Reshaping a nanobody against a clostridial cupin domain

The surface covered by this nanobody was a patch of strands and loops on a cupin domain-containing protein from Clostridia, where small hydrophobic side chains lay beside acids, amides and exposed backbone. Every structure and outcome reported here was computed, not measured.

The target sequence: MACYVKKSDVKKVVSGHGHGSWPMLGENQGCTNGCAAGISYYSSCDYTPAAVHDDQEGFYVISGKGRARIGEEEFELVPDMAFIAPAGTEHQMKSDNADEPVVVFWFHAQA

The starting nanobody: QVQLVESGGGPVEAGGSLRLSCAASGRTLDDLTIAWFRQAPGKEREFLSVLRPAYQYKSIADSVKGRFTMSRDPAKITVYLQMNGLKPEDTAVYYCAARDAKLNTLTRPPSNYDDWGQGTQVTVSS

A model of the two together, with the target as the first chain:
């Protein structure tokens, strides 16, 4: 079992509304207890439909500029920032420019 | 829409084991989020475990962690719930449920699932 994977070898999952994901680290790489990680993009200039998880989801912005709405907080997304959606907290993201999507690394951790 | 059929329930002695199966038809497992629930008499449906194959993700409720394990077969048409160390408290009807994999709402509420099997009875005697 390899502990690594290239994004190019991962099947992309398209959620719609300009949102898609590469689930890169998970069970196949030896993750346990809900541990998971990957890359996502947000290309729509409208907020994505609210997502919410039973666990924590943290994010690191790799590229692009946009905005996030996490529960009652709303803030600008810029490269090199990190943020978290606590368990049960709705999150939505959008890009400022459809030609330059917000790209994030994300992880899940059990609450 | 997916059709789900549970099997593998029945009587078992305390401390014993059972493996429940859920056969899905109409859609591939990779397009689904699939969960196991149970319902004891007079109680609400209780979340047990969820599998999101496209995301390589699974989770299990704390109440059964260490005893129950969710998995799928290599053909990716059946999911399983392996139940070990069974107790009388585990007596319930066990259900599998499914929804579209692209939905990102909470996975624990039963109301967030679109398709349900008819259930299989598990009865654990002391």

Numbering ran sequentially along each chain, with no antibody scheme. In the starting model, the binder's CDR2 loop lay over the target's Val13, Pro23 and the stretch from Gly26 to Gly34, while CDR3 ran along the target's Ala51 to Asp54. A script made the swaps, all in the binder, and each variant was compared with the working design, the best one so far.

Variant 1. The bottom line on p.Asn104Thr, p.Leu106Phe and p.Arg108Gln, all in CDR3, was poorer predicted binding. Thr104 added a hydrogen bond to the backbone of target Ala50, and Phe106 kept leucine's contacts, but Gln108 only grazed target Asp54, where arginine had rested. Hydrogen bonds from binder Gln56, Lys65 and Thr107 also disappeared, perhaps outweighing the gain.

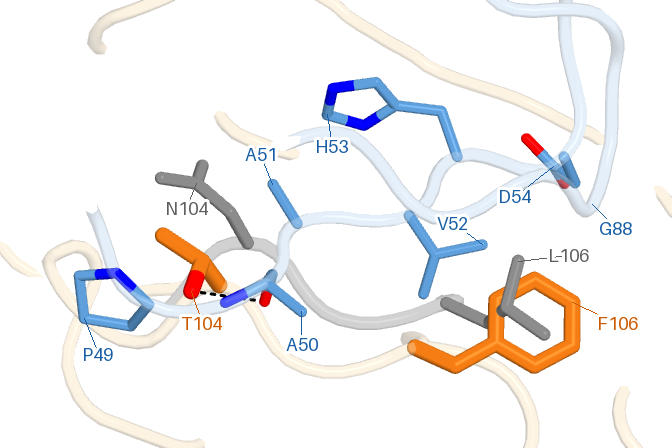
The swaps p.Asn104Thr and p.Leu106Phe near target Ala50 to Asp54, with old side chains gray, new ones orange and target residues blue. These views use one predicted model apiece and draw its polar contacts as dashes; some don't hold up in repeat predictions, and the text doesn't count them.

Variant 2. With p.Thr107Ala and p.Arg108His, predicted affinity was far lower than the working design's. No reliable pose emerged. Both original residues had met target Asp54, threonine through hydrogen bonds. Alanine has no hydroxyl and histidine is mostly uncharged, so the pair probably suited that acid poorly.

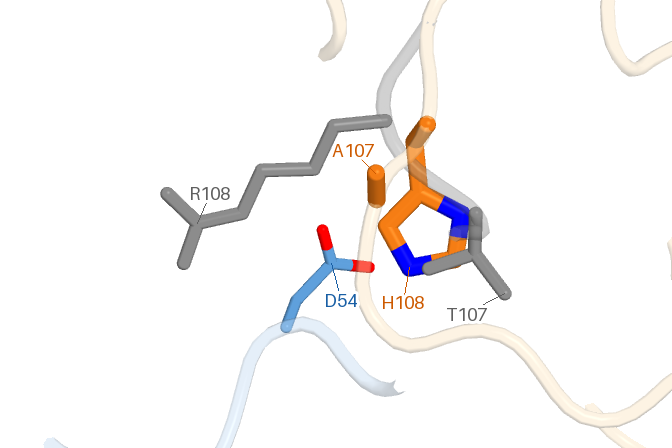
The swaps p.Thr107Ala and p.Arg108His by target Asp54, laid onto the earlier pose.

Variant 3. At a quick look, p.Gln56Leu, p.Tyr57Arg and p.Asn104Leu seemed to hurt predicted binding badly. The binder could not be placed with confidence. Its Gln56 had hydrogen-bonded to target Pro23, Asn28 and Gln29, which a leucine side chain cannot do. Changing the residues that lay against target Gly34 and Ala51 may have added to the damage.

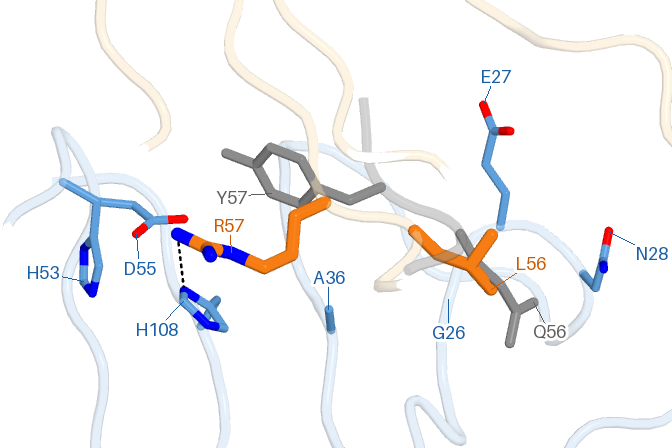
The swaps p.Gln56Leu and p.Tyr57Arg near target Gly26 to Asn28 and Asp55.

Variant 4. The calculation placed p.Tyr55Met, p.Gln56Ser and p.Tyr57Leu far below the working design. The arrangement of the complex became uncertain. CDR2 had given up the rings that covered target Val13, Pro23 and Gly34, and serine was probably too short to reach glutamine's partners.

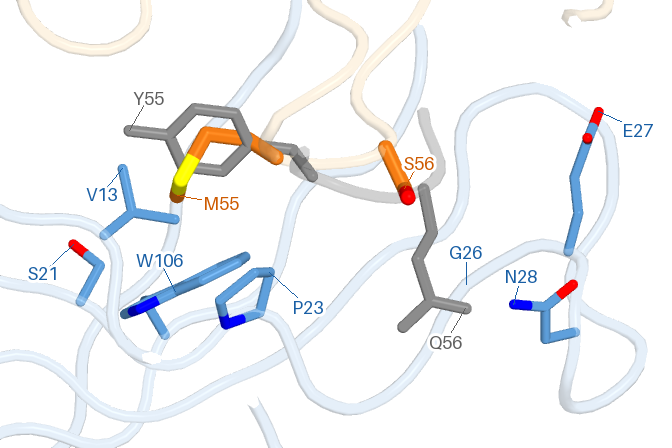
The swaps p.Gln56Ser and p.Tyr55Met near target Val13, Pro23 and Gly26 to Asn28.

Variant 5. For p.Tyr55Thr, p.Lys58His and p.Thr105His, the upshot was much poorer predicted binding. No dependable complex formed in the model. Threonine offers less surface than tyrosine to target Val13 and Pro23, and histidine would struggle to replace lysine's salt bridge with target Glu27. Binder Thr105 had only brushed target Val52.

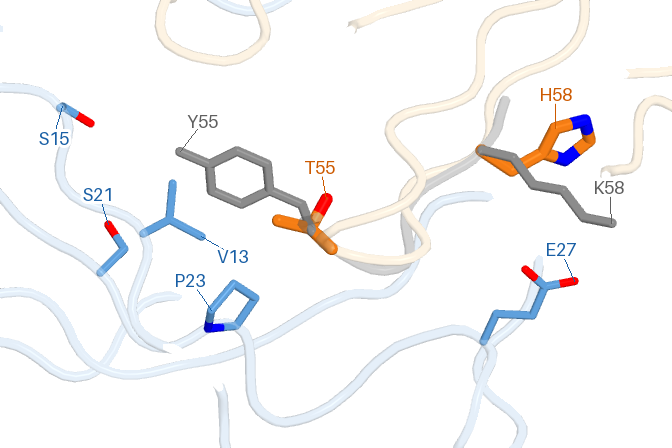
The swaps p.Tyr55Thr and p.Lys58His by target Val13, Pro23 and Glu27, laid onto the earlier pose.

Variant 6. Given p.Lys58Arg and p.Thr105Leu, the expected affinity was similar to the working design's. Arginine preserved the positive charge and the salt bridge to target Glu27, while leucine, like threonine, hardly reached target Val52. Binder Gln56 rearranged its hydrogen bonds and Tyr57 lost its bond to target Asp55. Neither swap was kept.

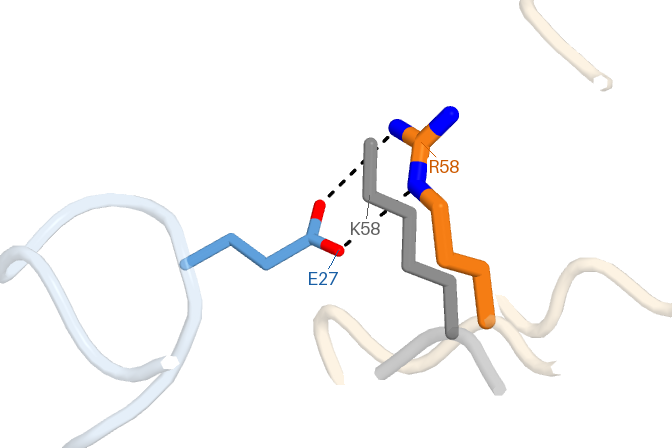
The swap p.Lys58Arg beside target Glu27.

Variant 7. On inspection, p.Thr105Leu, p.Leu106Phe and p.Thr107Lys appeared to weaken predicted binding sharply. The pose was unresolved. The first two swaps had each appeared in milder outcomes, so suspicion fell on losing Thr107, a hydrogen-bond partner of target Asp54. A positive charge may have been no substitute for a short, well-placed hydroxyl.

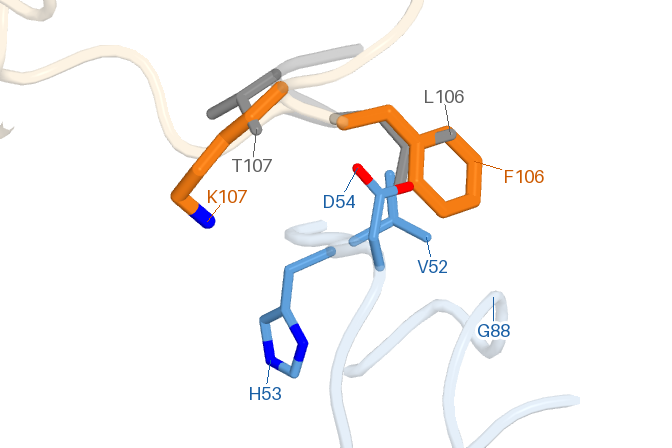
The swaps p.Leu106Phe and p.Thr107Lys near target Val52 to Asp54.

Variant 8. Modelling put p.Ala54Met and p.Arg108Asn well below the working design. No convincing placement was found. Binder Ala54 had sat at the fringe of target Val13 and Pro23, where methionine might crowd, and asparagine removed the long, positive side chain beside target Asp54.

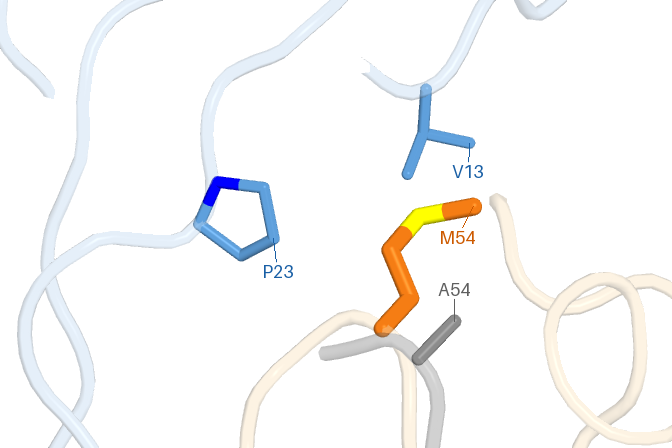
The swap p.Ala54Met near target Val13 and Pro23.

Variant 9. The net result of p.Ser59Tyr and p.Leu106Gln was improved predicted binding. Serine had made no consistent contact, whereas the larger Tyr59 reached target Gln110. Gln106 still lay along target Val52, His53 and Asp54, a partly polar stretch that plausibly suited an amide, and gained a backbone-to-backbone hydrogen bond with Val52. Both swaps entered the working design.

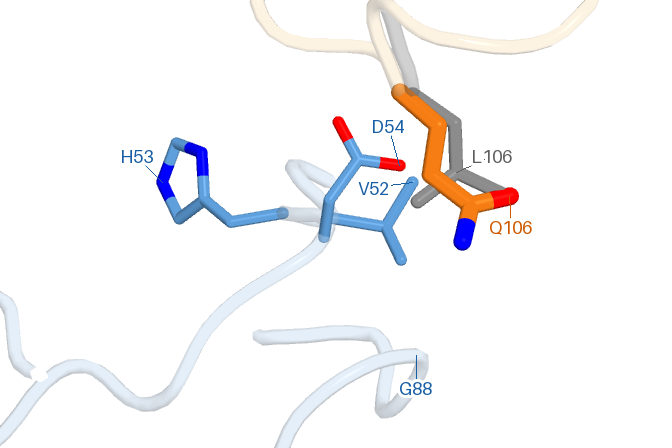
The swap p.Leu106Gln along target Val52 to Asp54.

Variant 10. With p.Lys58Ala and p.Asn104Gly, computed affinity was much lower than the working design's. The model settled on no trustworthy pose. Alanine removed the salt bridge to target Glu27. Glycine left no side chain against target Ala51 and may have loosened the backbone that paired with target Val52.

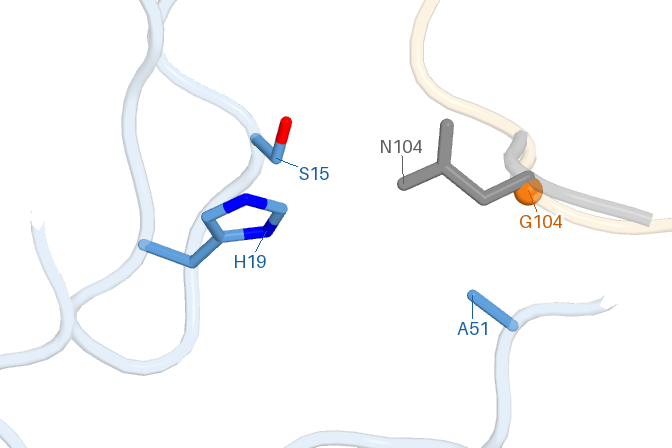
The swap p.Asn104Gly near target Ser15, His19 and Ala51, laid onto the earlier pose.

Variant 11. At first glance, p.Tyr57Phe and p.Pro109His seemed to help predicted binding. Phenylalanine kept a ring against target Gly34 but gave up the hydrogen bond to target Asp55, suggesting that the hydroxyl was dispensable. Binder position 109 had no lasting contact either way. Elsewhere, Gln56 bonded to the backbone of target Met24 and Thr105 settled against target Val52, so the benefit may have been indirect. Both swaps were carried forward.

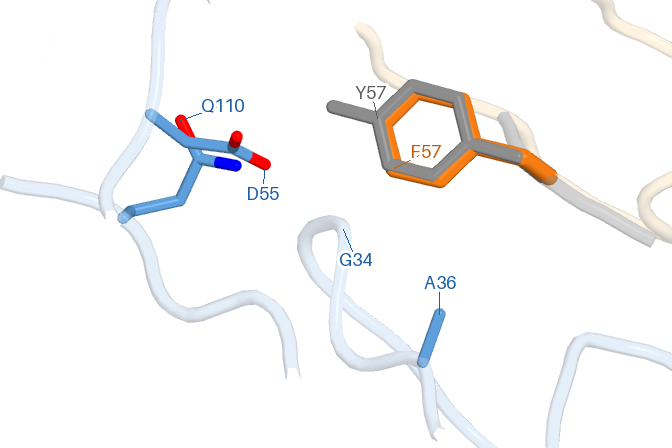
The swap p.Tyr57Phe near target Gly34 and Asp55.

Variant 12. The prediction left p.Ala54Met, p.Phe57Leu and p.Tyr59Ser far beneath the working design. The binder's position was in doubt. It had lost the rings against target Gly34 and Gln110. Glycine leaves backbone exposed, which a flat ring probably covers better than branched leucine, and methionine may again have been too bulky.

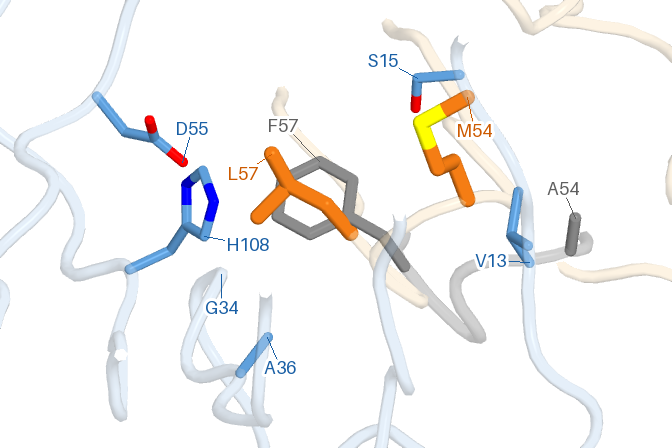
The swaps p.Phe57Leu and p.Ala54Met near target Val13, Gly34 and Asp55.

Variant 13. The verdict on p.Phe57Tyr, p.Tyr59Ser and p.Gln106Leu, all returns to starting residues, was much poorer predicted binding. Tyr57 regained its bond to target Asp55, but Ser59 did not reach target Gln110 and Leu106 lacked the backbone bond to target Val52. Binder Thr105 slipped from Val52, and Arg108 lost a salt bridge it had acquired with target Asp54. Retaining His109 did not make up for these reversals.

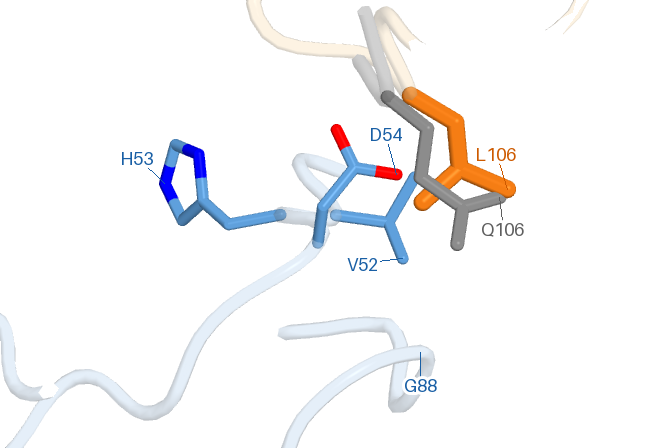
The swap p.Gln106Leu along target Val52 to Asp54.

Variant 14. After p.Tyr55Ile and p.Tyr59Phe, modelled affinity was far lower than the working design's. No firm pose was obtained. Isoleucine may have covered target Val13 and Pro23 less well than a ring. Phenylalanine dropped only a hydroxyl near target Gln110, though its share of the loss could not be separated.

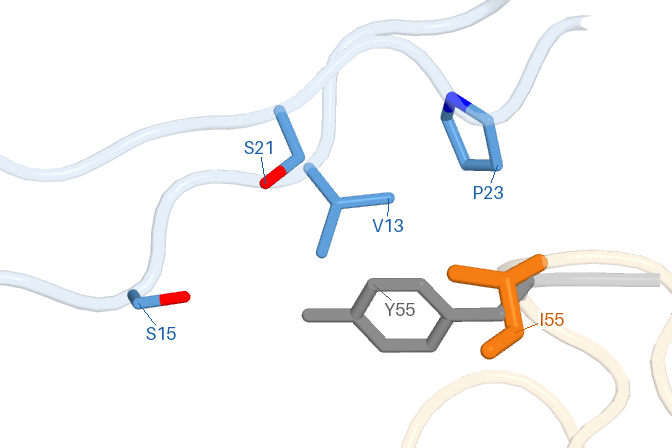
The swap p.Tyr55Ile by target Val13 and Pro23, laid onto the earlier pose.

Variant 15. In brief, p.Thr105Pro and p.Gln106Glu looked very harmful to predicted binding. The complex could not be modelled reliably. Proline may have distorted the CDR3 backbone that paired with target Val52, and glutamate brought a negative charge toward target Asp54, inviting repulsion.

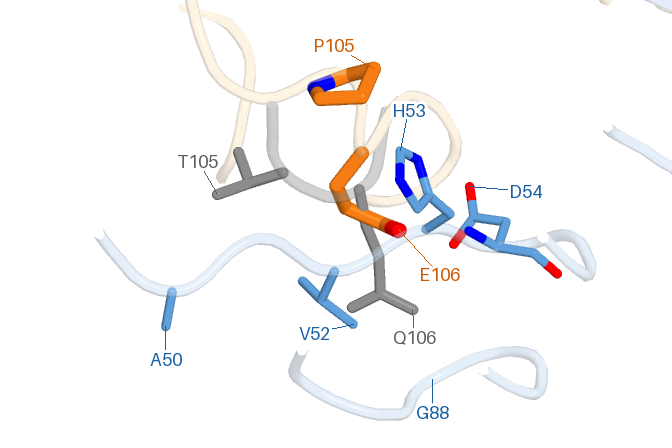
The swaps p.Gln106Glu and p.Thr105Pro near target Val52 to Asp54.

Variant 16. The calculation placed p.Gln56Asn, p.Asn104Gln and p.Thr105Leu above the working design. The shorter Asn56 let go of the target's Pro23 and Met24 backbone but kept bonds to Asn28 and Gln29 and added one to the Glu27 backbone. Gln104 preserved asparagine's contacts, and Leu105 merely skimmed target Val52. Binder Lys102 newly met target Val14 and Ser15, hydrogen-bonding to the Val14 backbone, which may have contributed. All three swaps were kept.

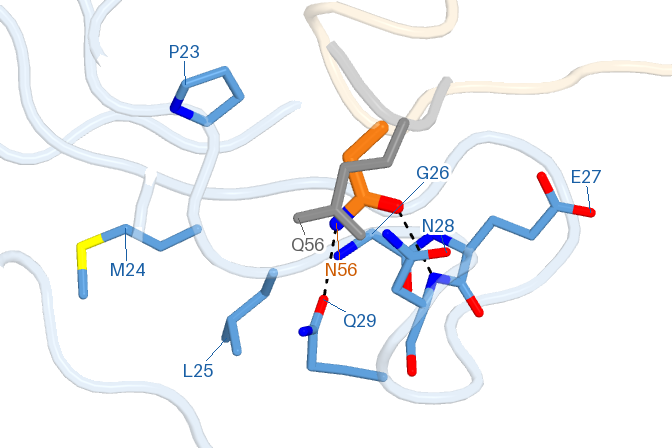
The swap p.Gln56Asn beside target Pro23 to Gln29.

Variant 17. The bottom line on p.Tyr55Leu and p.Phe57Trp was far poorer predicted binding. Leucine still touched target Val13 and Pro23, and tryptophan even added a hydrogen bond to the backbone of target Gly34. However, binder Asn56 lost bonds to target Glu27 and Gln29, and Lys102 lost its bond to target Val14. Resizing both neighbors of Asn56 may have shifted the loop.

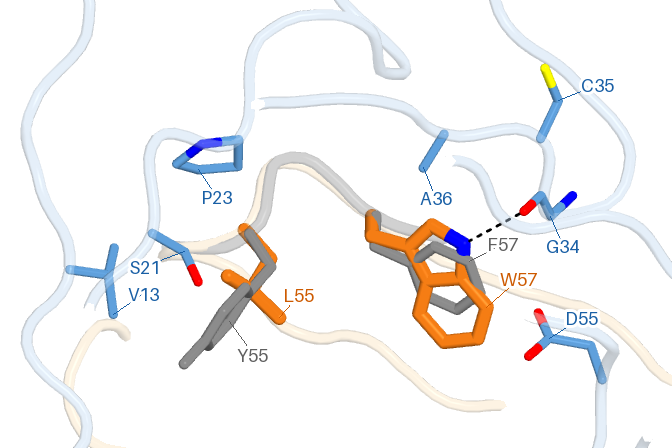
The swaps p.Phe57Trp and p.Tyr55Leu near target Val13, Pro23 and Gly34.

Variant 18. With p.Tyr55Leu and p.Arg108Asn, expected affinity was much lower than the working design's. No credible pose remained. The ring over target Val13 and Pro23 was gone, and short, neutral asparagine was unlikely to replace arginine, which had formed both a salt bridge with target Asp54 and a hydrogen bond with target Gln110.

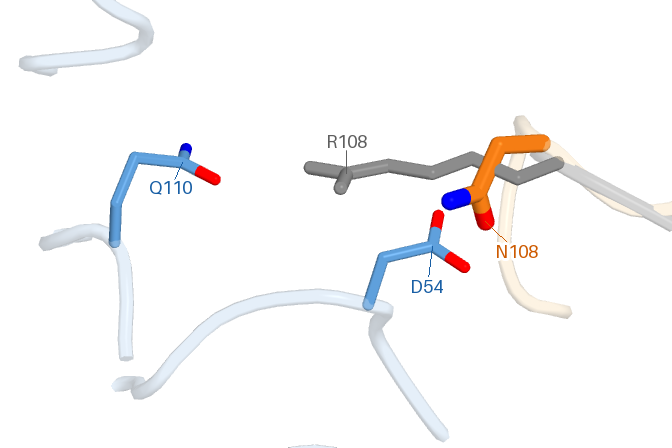
The swap p.Arg108Asn by target Asp54 and Gln110, laid onto the earlier pose.

The best design overall was variant 16, which also carried the swaps from variants 9 and 11. Its modelled interface was confident, and it was predicted to bind far better than the starting nanobody.

Its sequence: QVQLVESGGGPVEAGGSLRLSCAASGRTLDDLTIAWFRQAPGKEREFLSVLRPAYNFKYIADSVKGRFTMSRDPAKITVYLQMNGLKPEDTAVYYCAARDAKLQLQTRHPSNYDDWGQGTQVTVSS

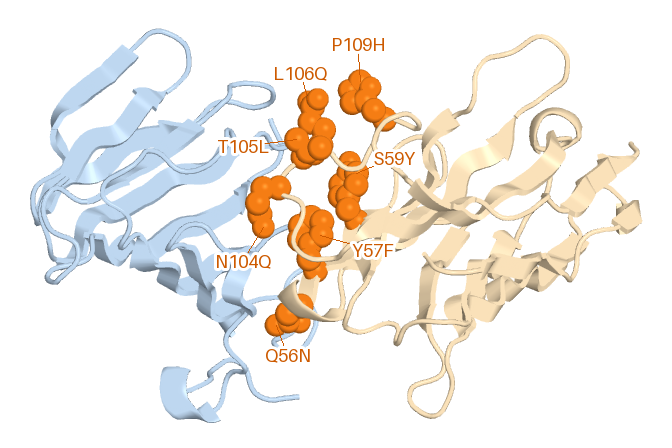
The final complex, with the target pale blue, the binder pale orange and side chains that differ from the start as orange spheres.

What did this target want? No swap was tried alone, so each preference is an inference. In CDR2, the predictions favored Tyr55 over target Val13 and Pro23, an amide at 56 for the target's Gly26 to Gln29 loop, and Phe57 against target Gly34. They also favored lysine or arginine at binder 58 for target Glu27, and Tyr59 against target Asn33 and Gln110, with framework Lys65 also bonding to Asn33.

In CDR3, they favored Lys102 by target Val14, and glutamines at 104 and 106 whose backbones paired with target Val52. Target Asp54 was best served by the binder's Thr107 hydroxyl and Arg108 charge, while binder 105 tolerated either threonine or leucine.

The predictions argued against methionine at binder 54, non-aromatic residues at 55 or 57, and giving up Thr107 or the positive charges at 58 and 108. Glycine at 104, proline at 105 and an acid at 106 also appeared only in variants predicted to bind much worse.